How substitutions change a small helical binder against peptidyl-prolyl cis-trans isomerase

The target is peptidyl-prolyl cis-trans isomerase, from Opisthokonta.
Target sequence: MAPKNKGGDKKGKGNDGGDKGGKGLKPATSINVRHILCEKHSKKEEALEKLRNGSKFDDVAREFSEDKARQGGSLGWKVRGSLDGTFEKAAYELEPSTTANPKYVEVKTGFGYHIIMVEGRK
Starting binder: QALARFSPAEYRRLLREAEEEGEGDDENLRRHRRKAMKMSPEEFYKNMRNASTGQRLYERLVRARARSGGAAAQ

A model of the two together, with the target as the first chain:
């Protein structure tokens, strides 16, 4: 049996995961963010394959990310408003997770394809 | 905090000057510069917030402009 859900959509208020996305999370003014940034779609797909195979998020970022690779993709603590657009929206809707068991989403920006996770909220 | 603003012509000039300087060996900075050449200044300001190397490129443009502004203050 193969689960086929369209998880990762940002419109999910009241869809399947009704309490994801903002409503089930404590309010936050800062998040601790990691990302994997790849200019090419194929490179991002390779990074996703590693994540699906159980590689840790920071290890995949060290190998694949074109931003902050040596820090495992860490952007550190970012106050609300300091990121932008779909990236910030998606990041604030993520439940916190660990690099060993990451919850992540994908967005595209003018610099390429991002895979984003959040390690903390405050 | 105070985000420096560039006119579109100044933005493209500073980006070209940054490439001509041959700054370092940072491949990701060069990658972001090429992308930025295809953006408007407004688009760049939004996108550079979401990547550390984008912010580094912005800081370089601010420094280059400040050197020009320092000369004008003479």
């Amino acid at each position: 049996m193969a689960p086929k859900n369209k998880g990762g959509d940002k419109k999910g208020k009241g869809n399947d995961g009704g309490d994801k996305g903002g409503k089930g999370l404590k309010p936050a003014t800062s998040i601790n963010v990691r990302h994997i940034l790849c200019e090419k779609h194929s490179k991002k797909e390779e990074a996703l394959e590693k994540l699906r195979n159980g590689s840790k998020f920071d290890d995949v970022a060290r190998e694949f990310s074109e931003d902050k690779a040596r820090q495992g993709g860490s952007l550190g603590w970012k106050v609300r408003g300091s990121l932008d657009g779909t990236f910030e929206k998606a990041a604030y809707e993520l439940e916190p997770s660990t690099t060993a068991n990451p919850k992540y989403v994908e967005v595209k920006t003018g610099f390429g394809y991002h895979i984003i996770m959040v390690e903390g909220r405050k | 905090q105070a985000l420096a603003r560039f006119s579109p012509a100044e933005y493209r000039r500073l980006l070209r000057e940054a490439e001509e300087e041959g700054e370092g060996d940072d491949e990701n900075l060069r990658r972001h510069r090429r992308k930025a050449m295809k953006m408007s200044p407004e688009e760049f300001y939004k996108n550079m917030r979401n990547a550390s190397t984008g912010q580094r490129l912005y800081e370089r443009l601010v420094r280059a402009r400040a050197r020009s502004g320092g000369a004008a203050a003479q």
Structures and outcomes alike are computed, not measured: each change in binding reflects how a structure prediction model rates that variant's interface. The baseline is always the best design so far.

1. Q: Start on the binder's helix 2, with aspartate in place of Asn28, and on helix 3, with serine in place of Asn50. What does the pair do to the starting design?
A: The modelled interface improves by a large margin, and both substitutions enter the baseline. Asn28 gives up a side-chain hydrogen bond to the backbone of the target's Glu66, though Asp28 still touches that residue. Asn50 trades its hydrogen bond to the backbone of the target's Asp84 for one between Ser50 and the target's Thr109. The binder's Lys35 also loses its salt bridge with the target's Glu39. These contacts don't explain so large a gain, and the pair can't be split here.

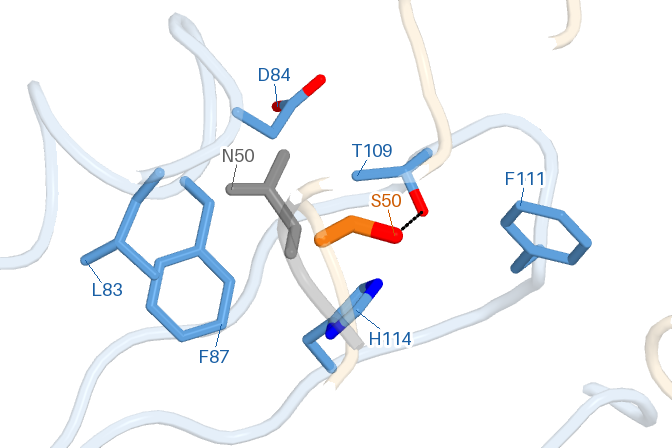
Serine in place of the binder's Asn50 near the target's Asp84, Phe87 and Thr109; the old side chain is gray, the new one orange and the target's residues blue. These views use one predicted model apiece and draw its polar contacts as dashes; the text goes by what most predictions agree on, which may be fewer bonds.

2. Q: Now take tyrosine in place of Asp28 and, at helix 4, threonine in place of Ser52. How does the baseline respond?
A: The pair is predicted to be very harmful, and the baseline stays. In the baseline, Asp28 touches the target's Glu66, while Ser52 makes a backbone hydrogen bond to the target's Asp67 and rests against Lys68. The model can't place the variant with confidence, so there are no new contacts to read. Tyrosine is the more drastic change, being bulky and uncharged, but neither substitution can be blamed alone.

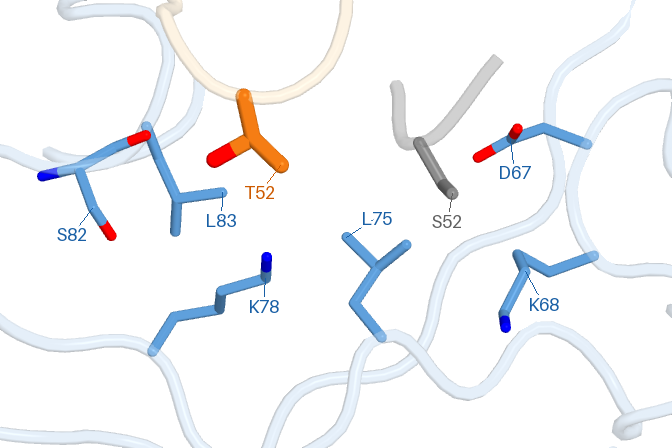
Threonine in place of the binder's Ser52, laid onto the earlier design's pose, near the target's Asp67 and Lys68.

3. Q: What if two alanines grow? Consider leucine in place of Ala36, on helix 2, and glutamine in place of Ala51, in a loop.
A: Predicted affinity falls sharply, so neither is kept. Ala36 only grazes the target's Phe111, and Ala51 sits against the target's Asp67. Once both are enlarged, the model settles on no reliable placement. A likely reason is that there is little room for extra bulk, though the round doesn't show at which position.

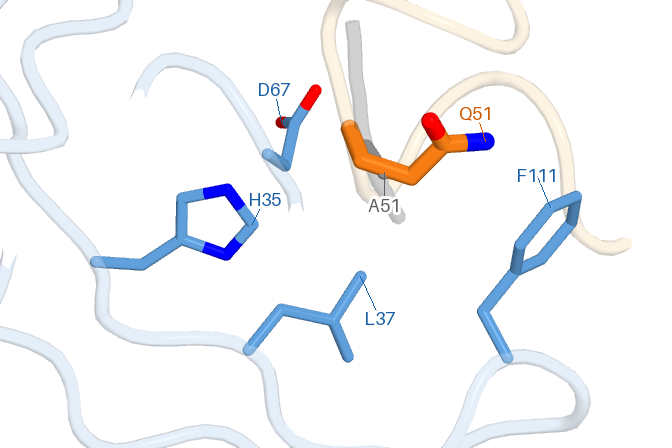
Glutamine in place of the binder's Ala51 near the target's Asp67 and Phe111.

4. Q: Phe44 is an aromatic residue on helix 3. Does a larger aromatic, tryptophan in place of Phe44, serve as well?
A: It is expected to hurt badly, and the baseline keeps Phe44. That side chain lies against the target's Phe111. With tryptophan the binding pose is no longer predicted confidently. Since the aromatic character survives, the extra size is the probable problem.

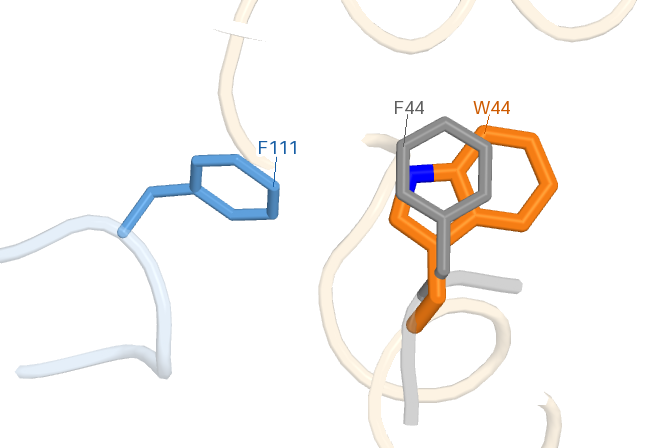
Tryptophan in place of the binder's Phe44 near the target's Phe111.

5. Q: Two more aromatics: phenylalanine in place of Arg31, on helix 2, and tyrosine in place of Ser50, on helix 3. Where does this lead?
A: Predicted binding is greatly reduced, and the baseline is untouched. Arg31 forms salt bridges with the target's Glu39 and Glu66; Phe31 still touches both and adds Leu37, but it can't pair with their charges. Tyr50 keeps contact with the target's Asp84 and Thr109 and gains Phe87, yet loses the hydrogen bond to Thr109. The lost charge pairing is a plausible cause, but the two changes remain entangled.

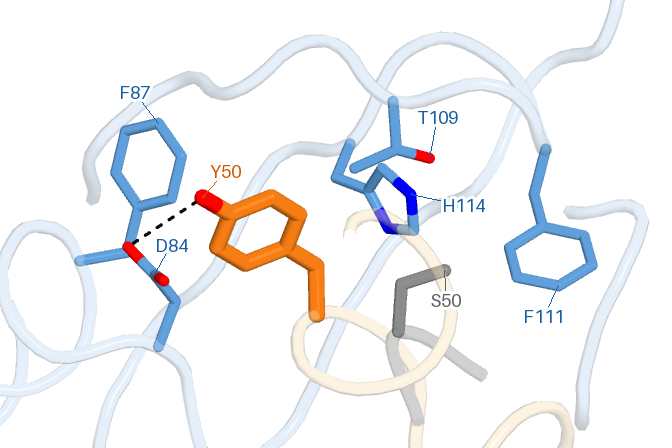
Tyrosine in place of the binder's Ser50 near the target's Asp84, Phe87 and Thr109.

6. Q: Try glycine in place of His32, on helix 2, together with lysine in place of Ser52, on helix 4. What follows?
A: The modelled interface deteriorates severely; the baseline stands. His32 rests on the target's Phe111, and glycine has no side chain to do so. Lys52 would bring a positive charge near the target's Lys68, which may repel it. No trustworthy pose emerges, so the share of each substitution is unknown.

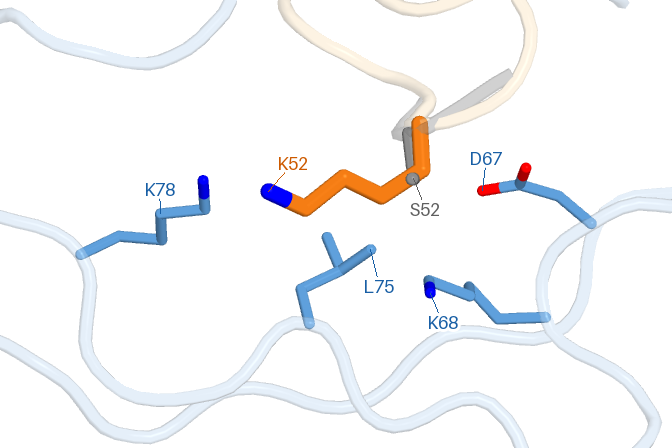
Lysine in place of the binder's Ser52 near the target's Asp67 and Lys68.

7. Q: What happens with phenylalanine in place of Arg49, on helix 3, and leucine in place of Thr53, on helix 4?
A: The pair is predicted to be strongly harmful and is dropped. Arg49 touches the target's Leu83 and shares a backbone hydrogen bond with Asp84; Thr53 hydrogen-bonds to the target's Asp67. The variant has no dependable pose. Leucine's side chain can't hydrogen-bond, which may matter beside an aspartate, but the round doesn't separate the two.

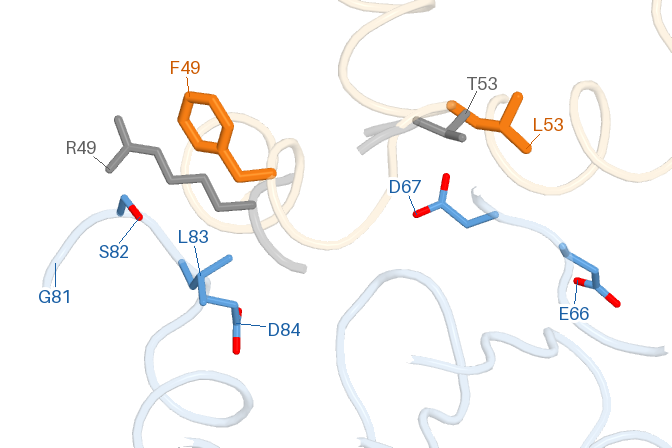
Phenylalanine in place of the binder's Arg49 and leucine in place of its Thr53, near the target's Asp67, Leu83 and Asp84.

8. Q: On helix 3, put alanine in place of Asn47. Does shortening this side chain matter?
A: Predicted affinity rises clearly, and Ala47 joins the baseline. Asn47 makes a side-chain hydrogen bond to the backbone of the target's Gly110 and touches Phe111. Ala47 keeps only the Phe111 contact. Beside an aromatic ring, a small nonpolar group probably suits better than a polar one, enough to outweigh the lost hydrogen bond.

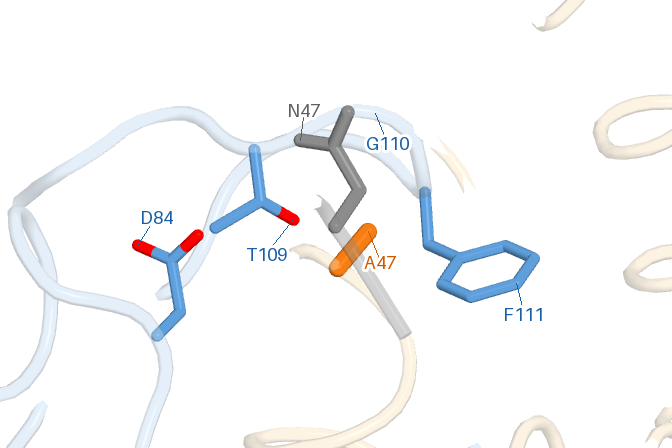
Alanine in place of the binder's Asn47 near the target's Gly110 and Phe111.

9. Q: Return to helix 2 with serine in place of Asp28. Can a small neutral residue stand in for the acid?
A: Predicted binding is reduced, plainly though not drastically, and Asp28 remains. Ser28 actually gains a side-chain hydrogen bond to the backbone of the target's Glu66, while the binder's Arg31 loses its contact with the target's Glu39. That lost contact may contribute, but the contacts don't fully explain why aspartate does better next to a glutamate.

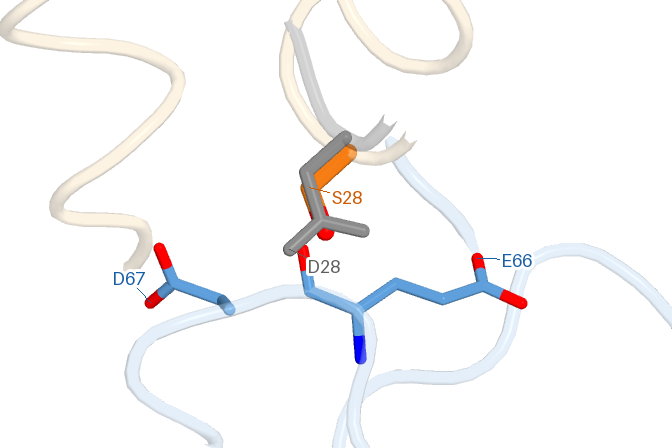
Serine in place of the binder's Asp28 near the target's Glu66 and Asp67.

10. Q: Two changes on helix 3: leucine in place of Met48 and aspartate in place of Ser50. What do they do together?
A: Predicted binding is essentially unchanged, so the baseline is kept. Leu48 grazes the target's Phe111 just as Met48 does. Asp50 retains the side-chain hydrogen bond to the backbone of the target's Asp84 and the contact with Phe87, but its negative charge now sits near that of Asp84. The binder's Arg49 newly touches Asp84, and its positive charge may offset some of the repulsion.

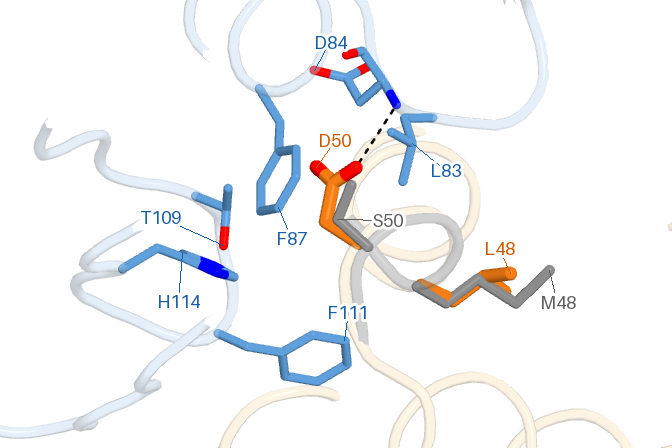
Aspartate in place of the binder's Ser50 and leucine in place of its Met48, near the target's Asp84, Phe87 and Phe111.

11. Q: Next, tyrosine in place of His32, on helix 2, with glutamine in place of Arg49, on helix 3. How do they fare?
A: The pair is expected to hurt a great deal, and it is not adopted. His32 lies on the target's Phe111. Arg49 makes a side-chain hydrogen bond to the backbone of the target's Gly81 and touches Ser82 and Leu83. The model finds no confident placement for the variant. Tyrosine's greater size is one possible cause, but this round alone can't assign it.

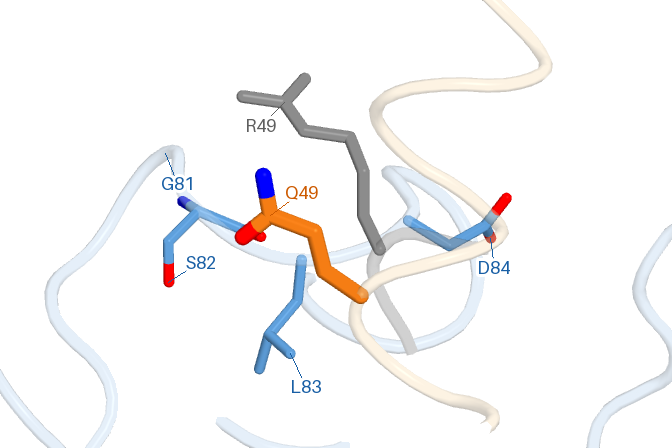
Glutamine in place of the binder's Arg49 near the target's Gly81, Ser82 and Leu83.

12. Q: Met39 sits in a loop. What does tryptophan in place of Met39 do?
A: The modelled interface deteriorates markedly, and Met39 stays. It touches the target's Gly110 and Phe111, and with tryptophan that arrangement is no longer predicted with confidence. Methionine is slim and flexible where tryptophan is broad and rigid, so poor fit is the likely reason.

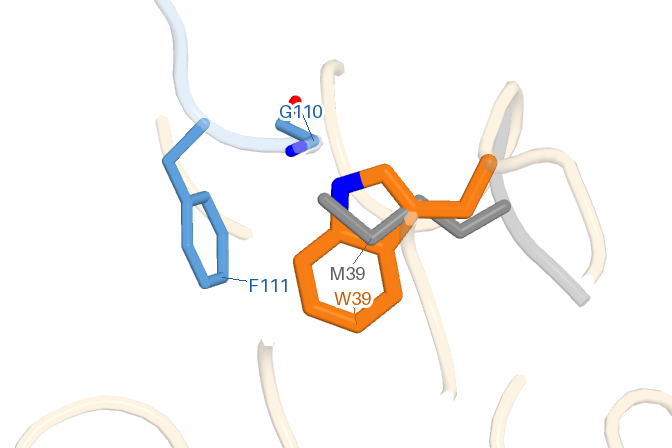
Tryptophan in place of the binder's Met39, laid onto the earlier design's pose, near the target's Gly110 and Phe111.

13. Q: Back to helix 3, with methionine in place of Phe44 and glycine in place of Ala47. What is the effect?
A: Predicted affinity falls steeply; the baseline holds. Both original residues touch the target's Phe111, and the variant yields no reliable pose. Nonpolar surface facing that ring shrinks at position 47 and loses its aromatic character at 44. Either could be responsible.

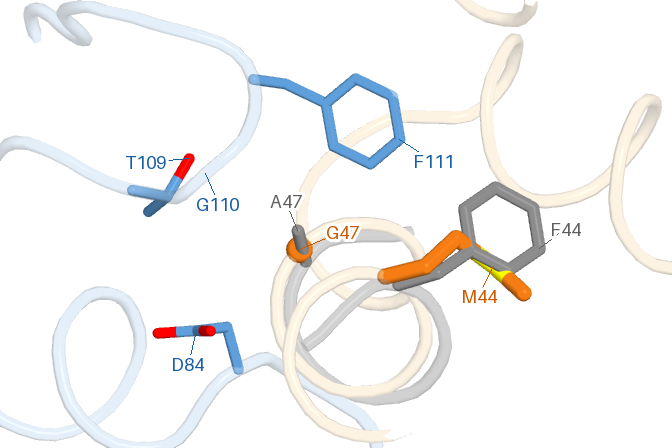
Glycine in place of the binder's Ala47 and methionine in place of its Phe44, near the target's Gly110 and Phe111.

14. Q: Take just one of those: glycine in place of Ala47. What does it do by itself?
A: It is predicted to be very harmful on its own, so Ala47 remains. The contact with the target's Phe111 has depended on a single methyl group, which glycine lacks. Glycine also tends to loosen helices, a further likely reason. This single change is enough for a steep loss, which leaves the methionine of the previous round unjudged.

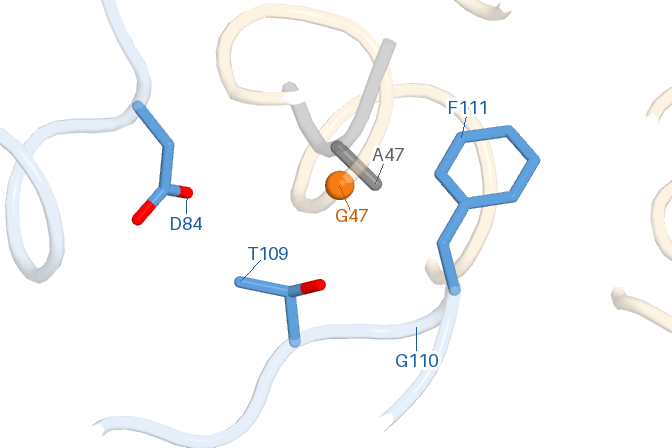
Glycine in place of the binder's Ala47 near the target's Gly110 and Phe111.

15. Q: Consider glutamine in place of Arg49, on helix 3, with alanine in place of Ser52, on helix 4. Does the interface notice?
A: The pair is predicted to be harmless, with binding about level, and the baseline is unaltered. Gln49 loses the hydrogen bond to the target's Gly81 but still touches Leu83. Ala52 keeps the backbone hydrogen bond to the target's Asp67 and the contact with Lys68, neither of which needs serine's hydroxyl. Since Gln49 is tolerated here, suspicion in Round 11 shifts towards Tyr32.

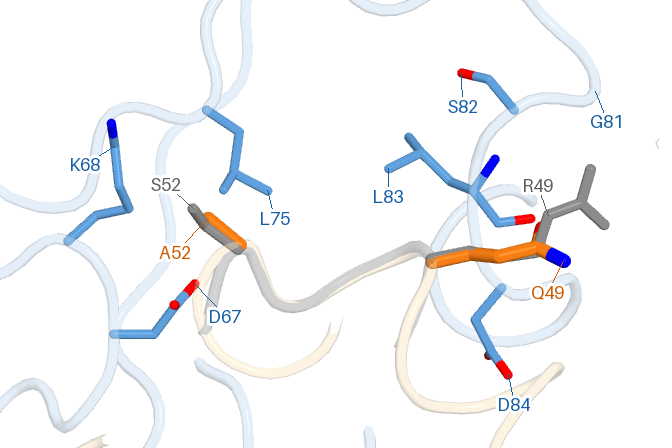
Glutamine in place of the binder's Arg49 and alanine in place of its Ser52, near the target's Asp67, Lys68 and Leu83.

16. Q: On helix 3, what comes of lysine in place of Ser50?
A: Predicted binding is greatly reduced, and Ser50 is retained. Its side chain hydrogen-bonds to the backbone of the target's Asp84 and touches Phe87. Lysine might be expected to like an aspartate, yet the pose is lost. Length is the likelier obstacle, since the shorter aspartate was tolerated in Round 10.

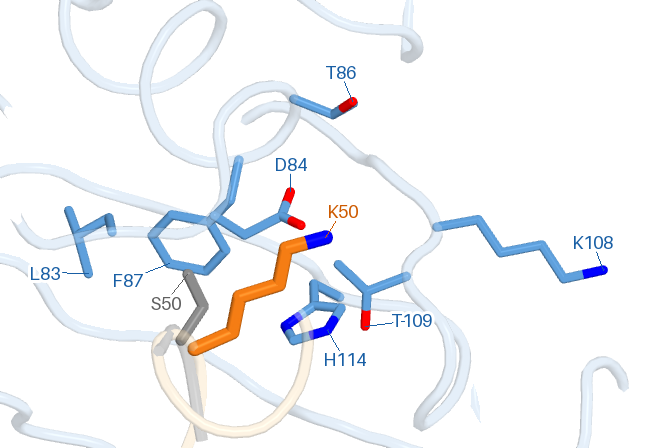
Lysine in place of the binder's Ser50, laid onto the earlier design's pose, near the target's Asp84, Phe87 and Thr109.

17. Q: Trim helix 3 twice, with serine in place of Phe44 and alanine in place of Ser50. What results?
A: The modelled interface deteriorates heavily, and neither is carried forward. Ser44 is too small and polar to replace the aromatic surface against the target's Phe111, while Ala50 can't make the side-chain hydrogen bond to Asp84's backbone. The loss of the ring seems the heavier blow, but no variant isolates it.

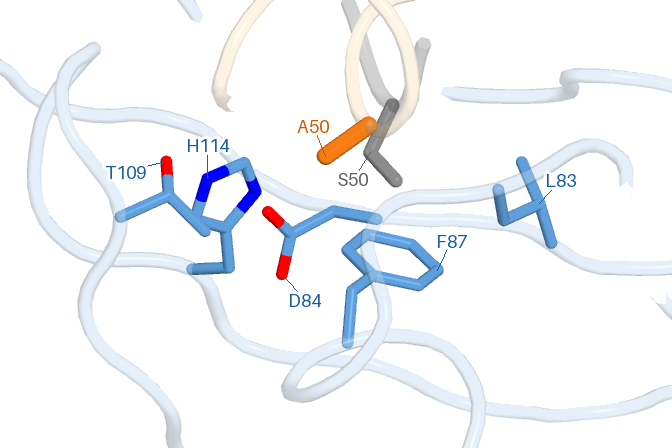
Alanine in place of the binder's Ser50 near the target's Asp84, Phe87 and Thr109.

18. Q: Finally for helix 3, valine in place of Ala47. Is a slightly larger nonpolar side chain welcome?
A: It is expected to hurt severely, and the baseline keeps Ala47. Val47 still touches the target's Phe111, but the binder's Ser50 loses its hydrogen bond to the backbone of Asp84, and Ala51 moves off Phe111 onto Asp67. Valine's added bulk probably disturbs its neighbours.

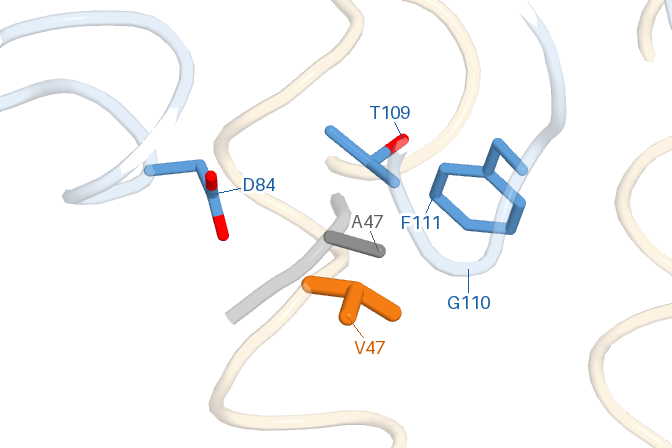
Valine in place of the binder's Ala47 near the target's Gly110 and Phe111.

The overall best is the design from Round 8, which carries Asp28, Ala47 and Ser50. Its predicted binding is far better than that of the starting design.
Final binder: QALARFSPAEYRRLLREAEEEGEGDDEDLRRHRRKAMKMSPEEFYKAMRSASTGQRLYERLVRARARSGGAAAQ

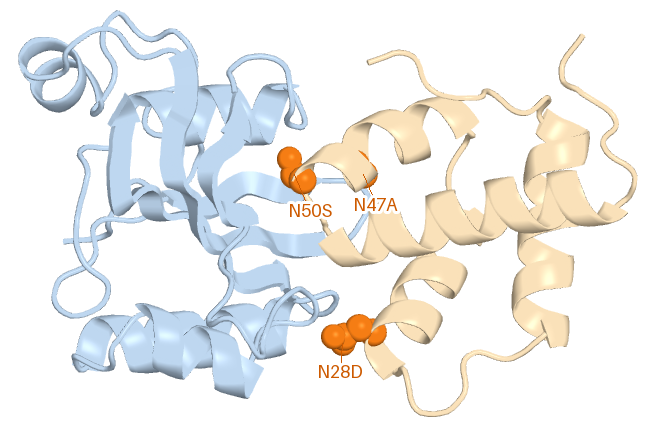
The whole final complex, with the target in pale blue, the binder in pale orange and the side chains that differ from the start as orange spheres.

What does this target want from a binder? The predictions favor a close fit around its Phe111. Position 47 wants alanine: asparagine is weaker, and glycine and valine each fail alone. Phe44 and Met39 should stay, as tryptophan fails at either; His32 looks valuable too, though its replacements were tested only in pairs. Position 50 favors a short polar side chain, serine or perhaps aspartate, and lysine should be avoided. Towards the target's Glu39 and Glu66, Arg31 offers matching charge, and Asp28 is predicted to beat serine for reasons the contacts leave unclear. Near the target's Asp67, Thr53 supplies hydrogen bonds, while position 52 appears to accept alanine. Arg49 seems replaceable by glutamine. Above all, avoid adding bulk where the binder already sits snugly, and treat every verdict drawn from a pair as provisional.